# Interface edits in a minibinder against a CutA homolog

The target is the protein CutA homolog from Hexacorallia.

Target sequence: MADNSGCGVYSACFITCPNMETAKALARSVVEENIAACVNLIPGITSVYMYEKKFQEDSEVLMMVKTRSSRVPHLVEYIKKNHPYDVPEIISTPIEQGNPAYLSWIGENVPR

Starting binder sequence: SPGKAIPFEVKVINKNGEEVEATVFVAKQEETGLYKITILLEGRLFYGVFAIKLKDLNSLSKEEAQRILDELQQ

Computed backbone of the complex, before any changes:
């Protein structure tokens, strides 16, 4: 019995970058290394948080990375090494469903 | 996010011998006390972890940035 719940073969990952140039460099690298099939870059985000008891509002860029769920740990390690922050933001969520042809294309571009 | 780095610009010599602008990030690693130095040059990132003394996190000199870049490109 097929259903749409919990398929989870592919994931969307979100990474915050200090600027577009950094985001472009990381995006290019993960695609070239076959760690990701596609990266969308979303400029103009505002990151709001408390740090050392001070309110922060930073202008940043968000990366949305589409890849195989099995490759997410490799992406995490790659970002930890290559991202300029000490503790880079990278989180992921499984893709529950989508256009089958597009999901298949993700798999064609990222090894297991 | 914790441990953010604010970028700054320095002039460096690229592999073609041209003086170009590079973006440098310096982040202190809280766990080790060492410094992660990331250099964005011509769309590519180079990084290393160093035990250095800095007056300010944004004070890496052109000469220091050049030496680090040369090391990382090897």
């Amino acid at each position: 019995m097929a259903d749409n719940s919990g398929c989870g073969v592919y994931s969307a990952c979100f990474i915050t970058c200090p600027n577009m140039e950094t985001a472009k460099a990381l995006a290019r690298s993960v695609v070239e290394e076959n760690i990701a099939a596609c990266v969308n870059l979303i400029p103009g985000i505002t990151s709001v948080y408390m740090y050392e008891k001070k309110f922060q509002e930073d202008s940043e860029v968000l990366m949305m990375v589409k890849t195989r769920s099995s490759r997410v740990p490799h992406l995490v390690e790659y970002i930890k090494k290559n991202h300029p922050y000490d503790v880079p933001e990278i989180i992921s969520t499984p893709i529950e469903q989508g256009n089958p042809a597009y999901l298949s294309w993700i798999g064609e571009n990222v090894p297991r | 996010s914790p441990g953010k780095a604010i970028p700054f610009e320095v002039k460096v010599i690229n592999k073609n011998g041209e003086e170009v602008e590079a973006t440098v990030f310096v982040a202190k690693q809280e766990e080790t006390g060492l410094y992660k130095i990331t250099i964005l040059l011509e769309g590519r990132l180079f990084y290393g972890v160093f035990a250095i003394k800095l007056k300010d996190l944004n004070s890496l000199s052109k000469e220091e940035a050049q030496r680090i870049l040369d090391e990382l490109q090897q």

All structures and outcomes below are predictions from a structural model, plausible but not verified by experiment.

## The binder's sheet and N-terminal loop

Trial 1 combines G43V and Y47N. In the starting binder, loop residue G43 grazes target A25, and Y47 on strand 4 rests against target K81 and N82. The pair is predicted to bind far more weakly, so the starting design remains the current lead. No reliable bound arrangement emerges. Valine may strain a loop shaped around glycine, but the two edits cannot be separated.

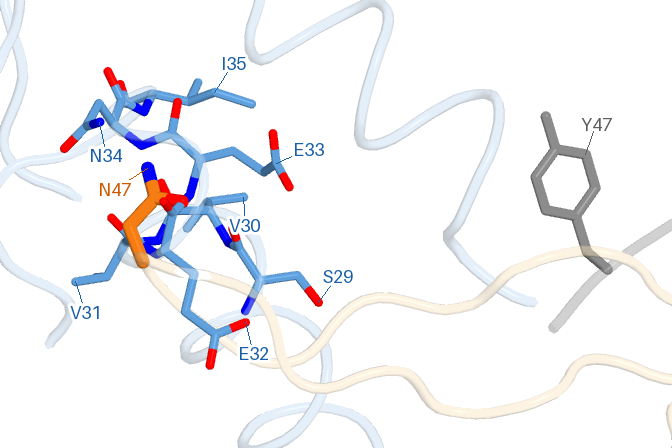
Y47N overlaid on the earlier design's pose, with the old side chain in gray, the new one in orange and target residues S29 to I35 in blue. Throughout, dashed lines are the polar contacts of just the one model drawn; the text counts only contacts that most of the models share.

Trial 2 makes K4L in the N-terminal loop, where the lysine lies against target Y49, D58 and Y85 and forms salt bridges with D58 and E60. Predicted binding is essentially unchanged, and the edit is not kept. Leucine still touches D58 and Y85. Binder G3 loses its backbone hydrogen bond to target D86, while binder S1 and P2 reach target E60 and Y49, which may offset the lost salt bridges.

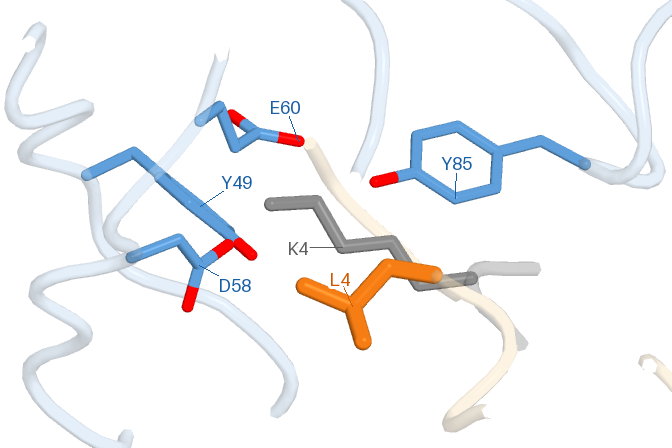
K4L with target Y49, D58, E60 and Y85.

In trial 3, F25L replaces a strand 2 ring that covers target P18 and P84. Affinity is expected to stay about level, and F25 is retained. Leucine reaches both prolines, with a few contacts added nearby, suggesting that this nonpolar patch does not require an aromatic partner.

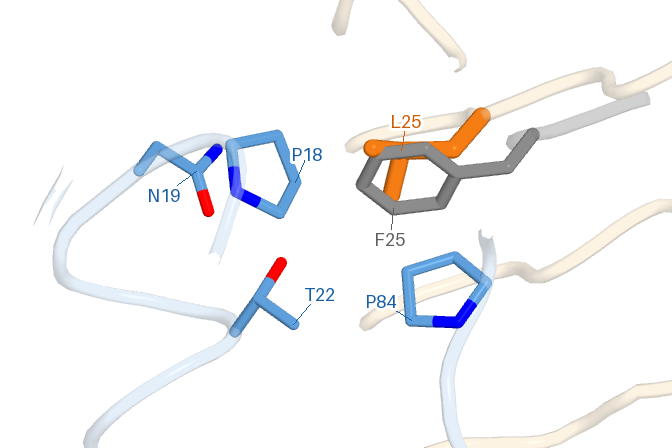
F25L with target P18, N19, T22 and P84.

Trial 4 tests R44M on strand 4. The arginine pairs with target E32 but also sits near the positive charge of target R28. The edit is expected neither to help nor to hurt, and is set aside. Methionine makes no lasting target contact, so losing an attraction and a repulsion together may roughly cancel out.

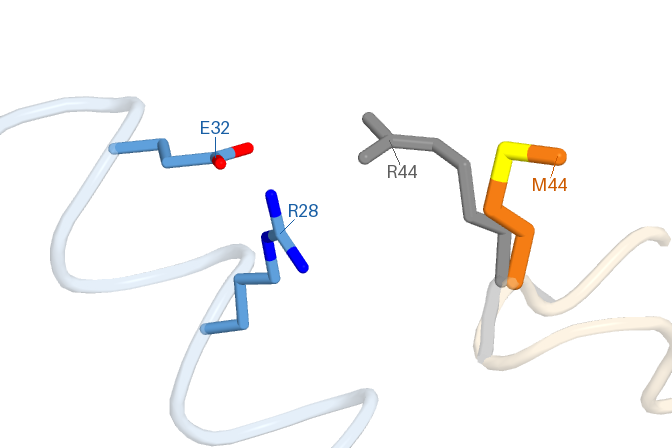
R44M with target R28 and E32.

Trial 5 introduces L40E on strand 3, where the leucine leans on target E21. The edit is predicted to weaken binding and is dropped. The variant cannot be placed on the target with confidence, and repulsion between the new carboxylate and E21 is a plausible cause.

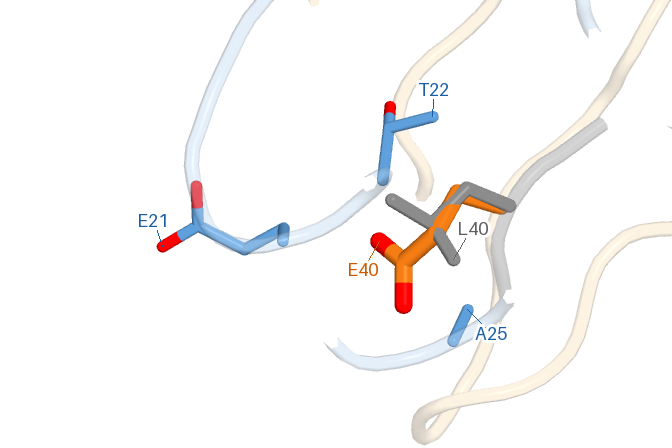
L40E with target E21, T22 and A25.

## Around target residues K80 to D86 and neighboring contacts

Trial 6 makes A27M, lengthening a strand 2 residue that touches target D86. Little change in affinity is predicted, and the current lead stands. Methionine also touches only D86, so its extra length apparently finds nothing useful.

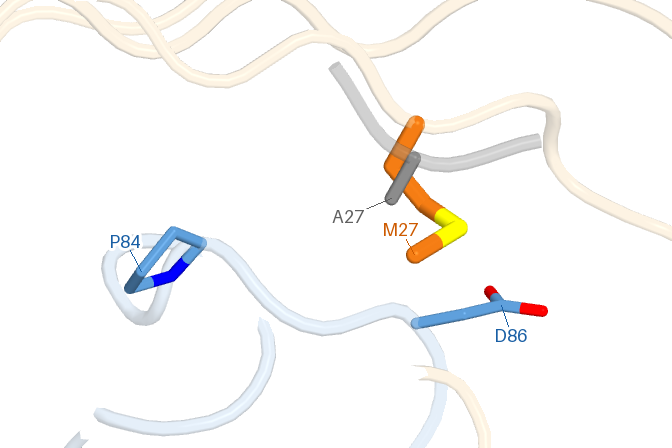
A27M with target P84 and D86.

Trial 7 reverses a charge on strand 3 with K36D. The lysine donates hydrogen bonds to the backbone of target K80, K81 and H83, at the end of a helix. This edit is expected to reduce affinity sharply and is discarded. No dependable complex is modelled. Carbonyl oxygens exposed at a helix end suit a positive donor, and aspartate would probably be repelled by them.

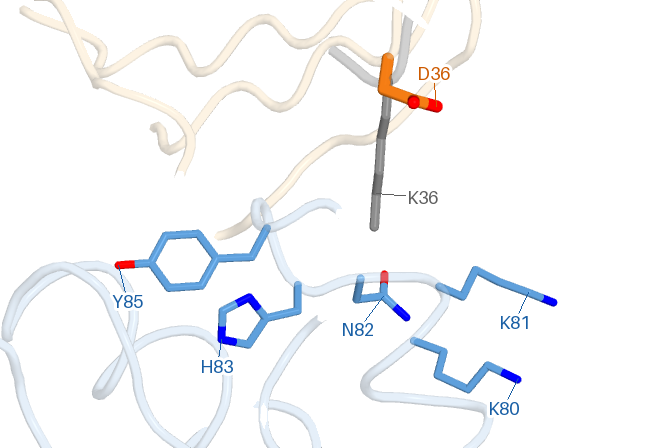
K36D with target K80 to H83 and Y85.

Trial 8 pairs F25L with E30D. Binder F25 covers target P18 and P84, and loop residue E30 makes a backbone hydrogen bond to target D86. The variant is predicted to bind more weakly and is not carried forward. Its position on the target is uncertain. Because F25L alone is neutral, suspicion falls on E30D or the combination, perhaps through a change in loop shape.

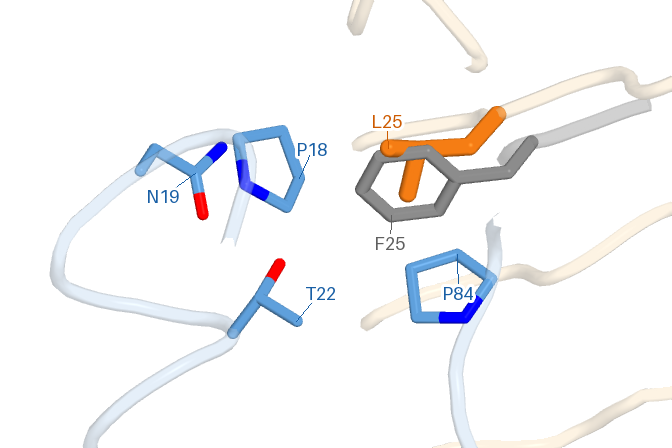
F25L, one of the two edits, with target P18, N19, T22 and P84.

In trial 9, A5W enlarges an N-terminal loop residue that only brushes target P84 and Y85. It is predicted to diminish binding greatly, so A5 stays. The model yields no trustworthy placement, possibly because the rigid indole is too large for the space beside these residues.

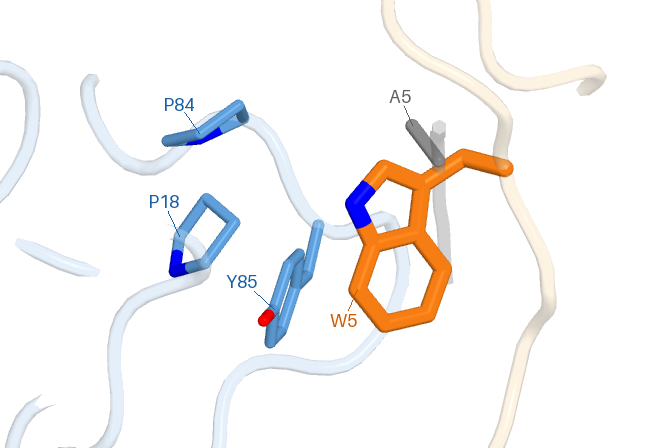
A5W with target P18, P84 and Y85.

Trial 10 makes R44W, again replacing the arginine near target R28 and E32. Binding is predicted to be much the same, leaving the current lead in place. Tryptophan lies against R28, and this contact, along with relief from repulsion, may make up for the missing salt bridge.

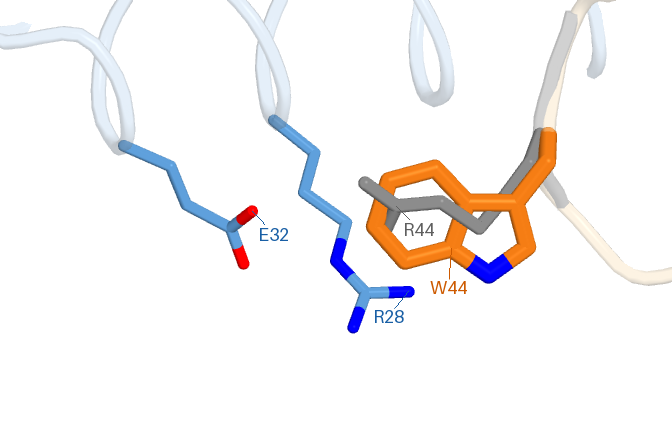
R44W with target R28 and E32.

Trial 11 applies Y47S to the strand 4 tyrosine that rests on target K81 and N82. The variant is predicted to bind far more tightly and becomes the current lead. Serine forms a hydrogen bond with the backbone of N82. Binder K36 exchanges its backbone partner K81 for target Y85, and binder R44 now lies against target R28. A small hydroxyl side chain may let the sheet settle better against the helix end. The result also suggests that losing the ring does not by itself explain trial 1.

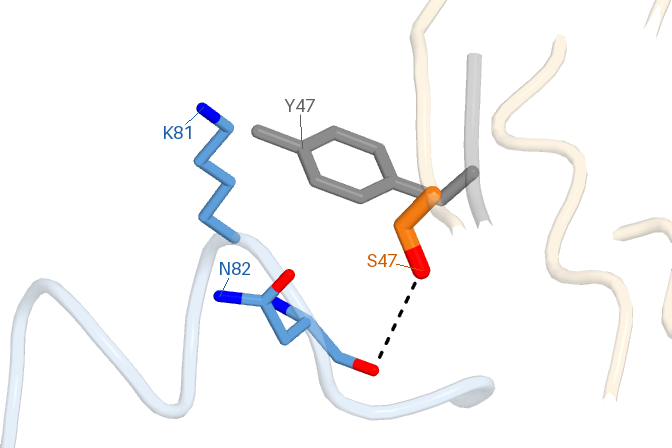
Y47S with target K81 and N82.

Trial 12 tests A5Y at the alanine that skims target P84 and Y85. The edit is expected to hurt and is not kept. Tyrosine reaches target P18 and Y85, but binder F25 loses P18. Binder K4 gains target Y51 while giving up Y85 and its salt bridge to D58. The ring appears to win its contacts by displacing its neighbors, consistent with the tryptophan result.

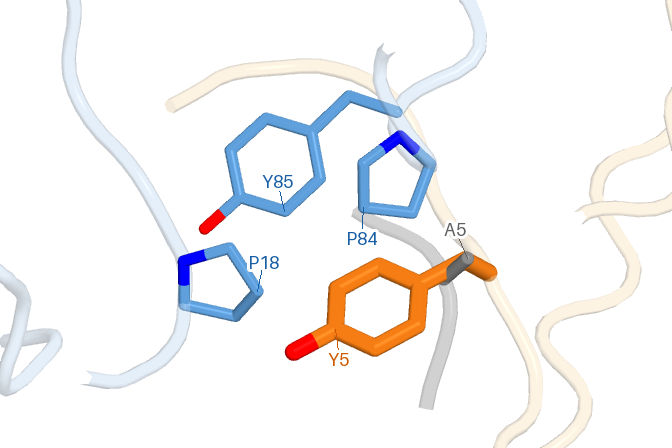
A5Y with target P18, P84 and Y85.

Trial 13 makes K36S, shortening the lysine that now bonds to the backbone of target K80, H83 and Y85. Binding is predicted to weaken severely, and K36 is retained. Serine has no stable target contact, and binder A27 and R44 no longer rest against target D86 and R28. Since a neutral replacement also fares badly, the site probably depends on the reach and charged amine of lysine.

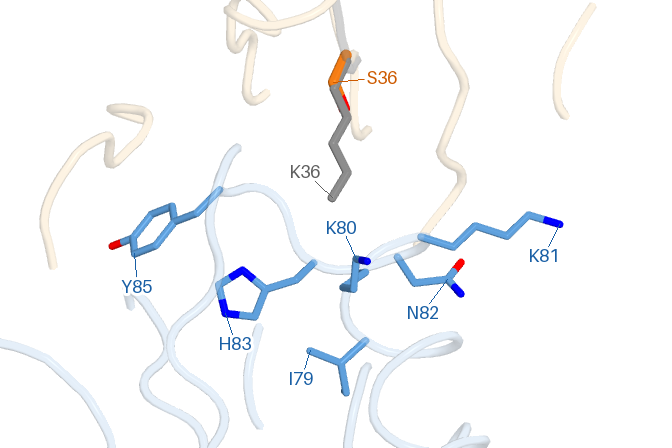
K36S with target I79 to H83 and Y85.

## The target helix bearing E21 and the nearby loops

Trial 14 introduces L45I on strand 4, where the leucine sits on target A25 and L26. The edit is expected to enhance affinity and joins Y47S in the current lead. Isoleucine keeps both partners. Binder T23 gains a hydrogen bond to target E21 and binder L40 reaches target T22, although binder A27 leaves target D86. Beta-branched residues suit strands, and this one may seat the sheet more snugly on the helix.

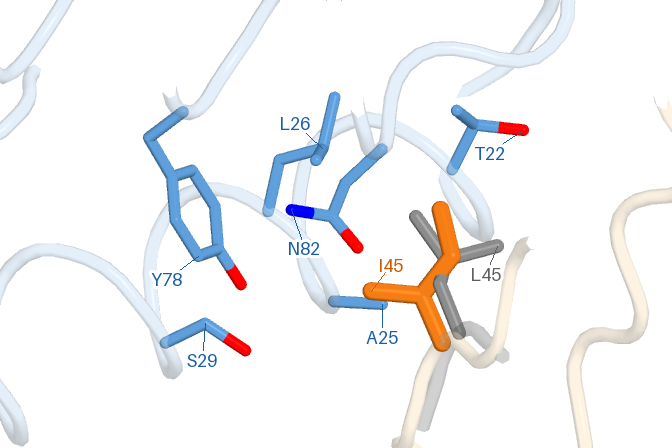
L45I with target T22, A25, L26, S29, Y78 and N82.

Trial 15 combines K4I and L40R. Binder K4 touches target D58 and Y85, with a salt bridge to D58, and binder L40 lies on target E21 and T22. Together the edits are predicted to diminish binding, and neither is adopted. Isoleucine keeps the packing without the salt bridge. Arginine forms hydrogen bonds with target N19 and T22 and touches E21 and A25, but binder T23 loses its bond to E21, and the N-terminal contacts shift. The new polar bonds may not repay these losses, though neither edit can be blamed alone.

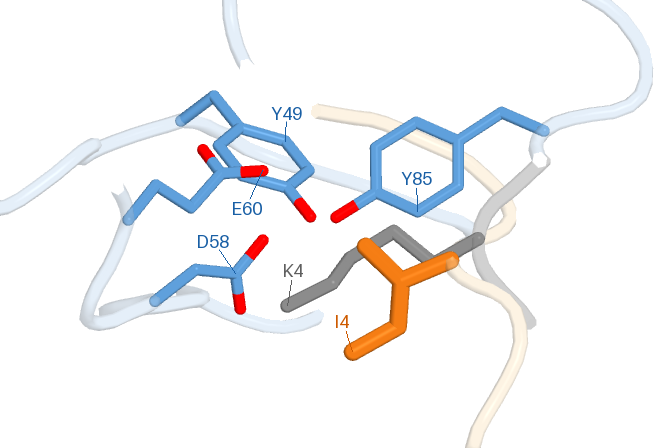
K4I with target Y49, D58, E60 and Y85.

Trial 16 makes F25I at the ring spanning target P18 and P84. The variant is predicted to bind more weakly, so F25 stays. Isoleucine touches only P84, and binder K4 loses its salt bridge to target D58 as the N-terminal loop rearranges. Leucine reaches both prolines at no predicted cost, so the side chain's ability to span them seems to matter.

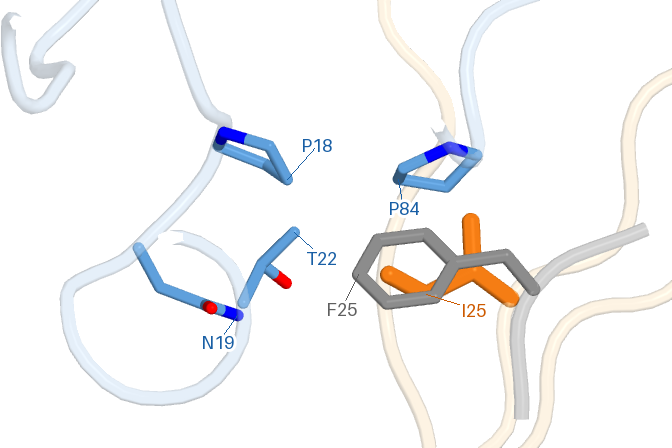
F25I with target P18, N19, T22 and P84.

Trial 17 pairs A5L with E9K. Binder A5 is in marginal contact with target P84 and Y85, and E9 on strand 1 has no consistent target partner. The pair is predicted to boost binding, and both edits are carried forward. Leucine settles against target Y85, and lysine forms a salt bridge with target E21. Either could contribute, since leucine is more adaptable than an aromatic ring and lysine complements an acidic site. Binder S1 and P2 also gain contacts as G3 releases target D86, but the same shift occurs in trials 15 and 16, so it does not explain the gain.

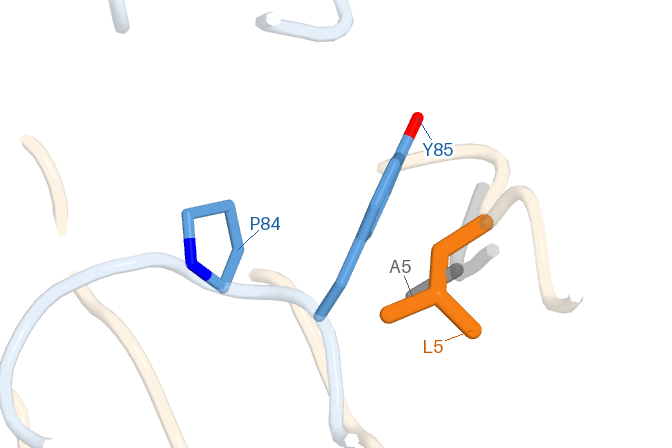
A5L with target P84 and Y85.

## The whole interface

The best design overall carries A5L, E9K, L45I and Y47S, and is predicted to bind far more tightly than the start, with a confidently modelled interface.

Final binder sequence: SPGKLIPFKVKVINKNGEEVEATVFVAKQEETGLYKITILLEGRIFSGVFAIKLKDLNSLSKEEAQRILDELQQ

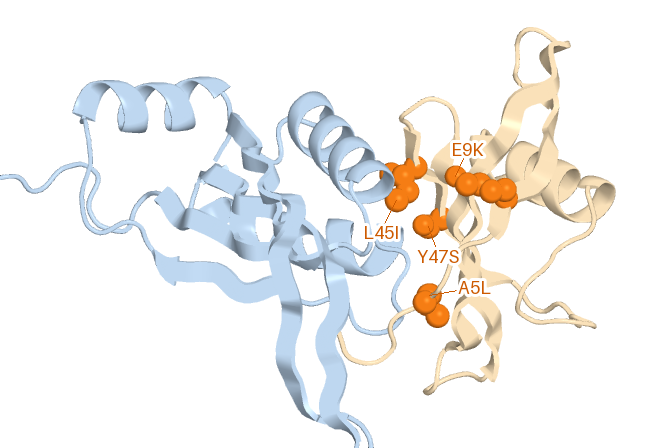
The final complex, with the target in pale blue, the binder in pale orange and side chains that differ from the start as orange spheres.

The predictions most strongly favor a binder that offers hydrogen bonds to the target backbone from K80 to Y85, through a long, positive lysine at binder position 36 and a small serine at 47. Against the target helix bearing E21, they favor nonpolar side chains, with isoleucine at binder position 45 and leucine at 40. Binder position 25 does best with phenylalanine or leucine spanning target P18 and P84. Leucine at binder position 5 and lysine at 9, facing target Y85 and E21, are favored as a pair.

Binder positions 4, 27 and 44 tolerate the single edits tried, without predicted gain. The predictions argue against aspartate or serine at position 36, large aromatic rings at 5, isoleucine at 25, and a negative charge at 40 beside target E21.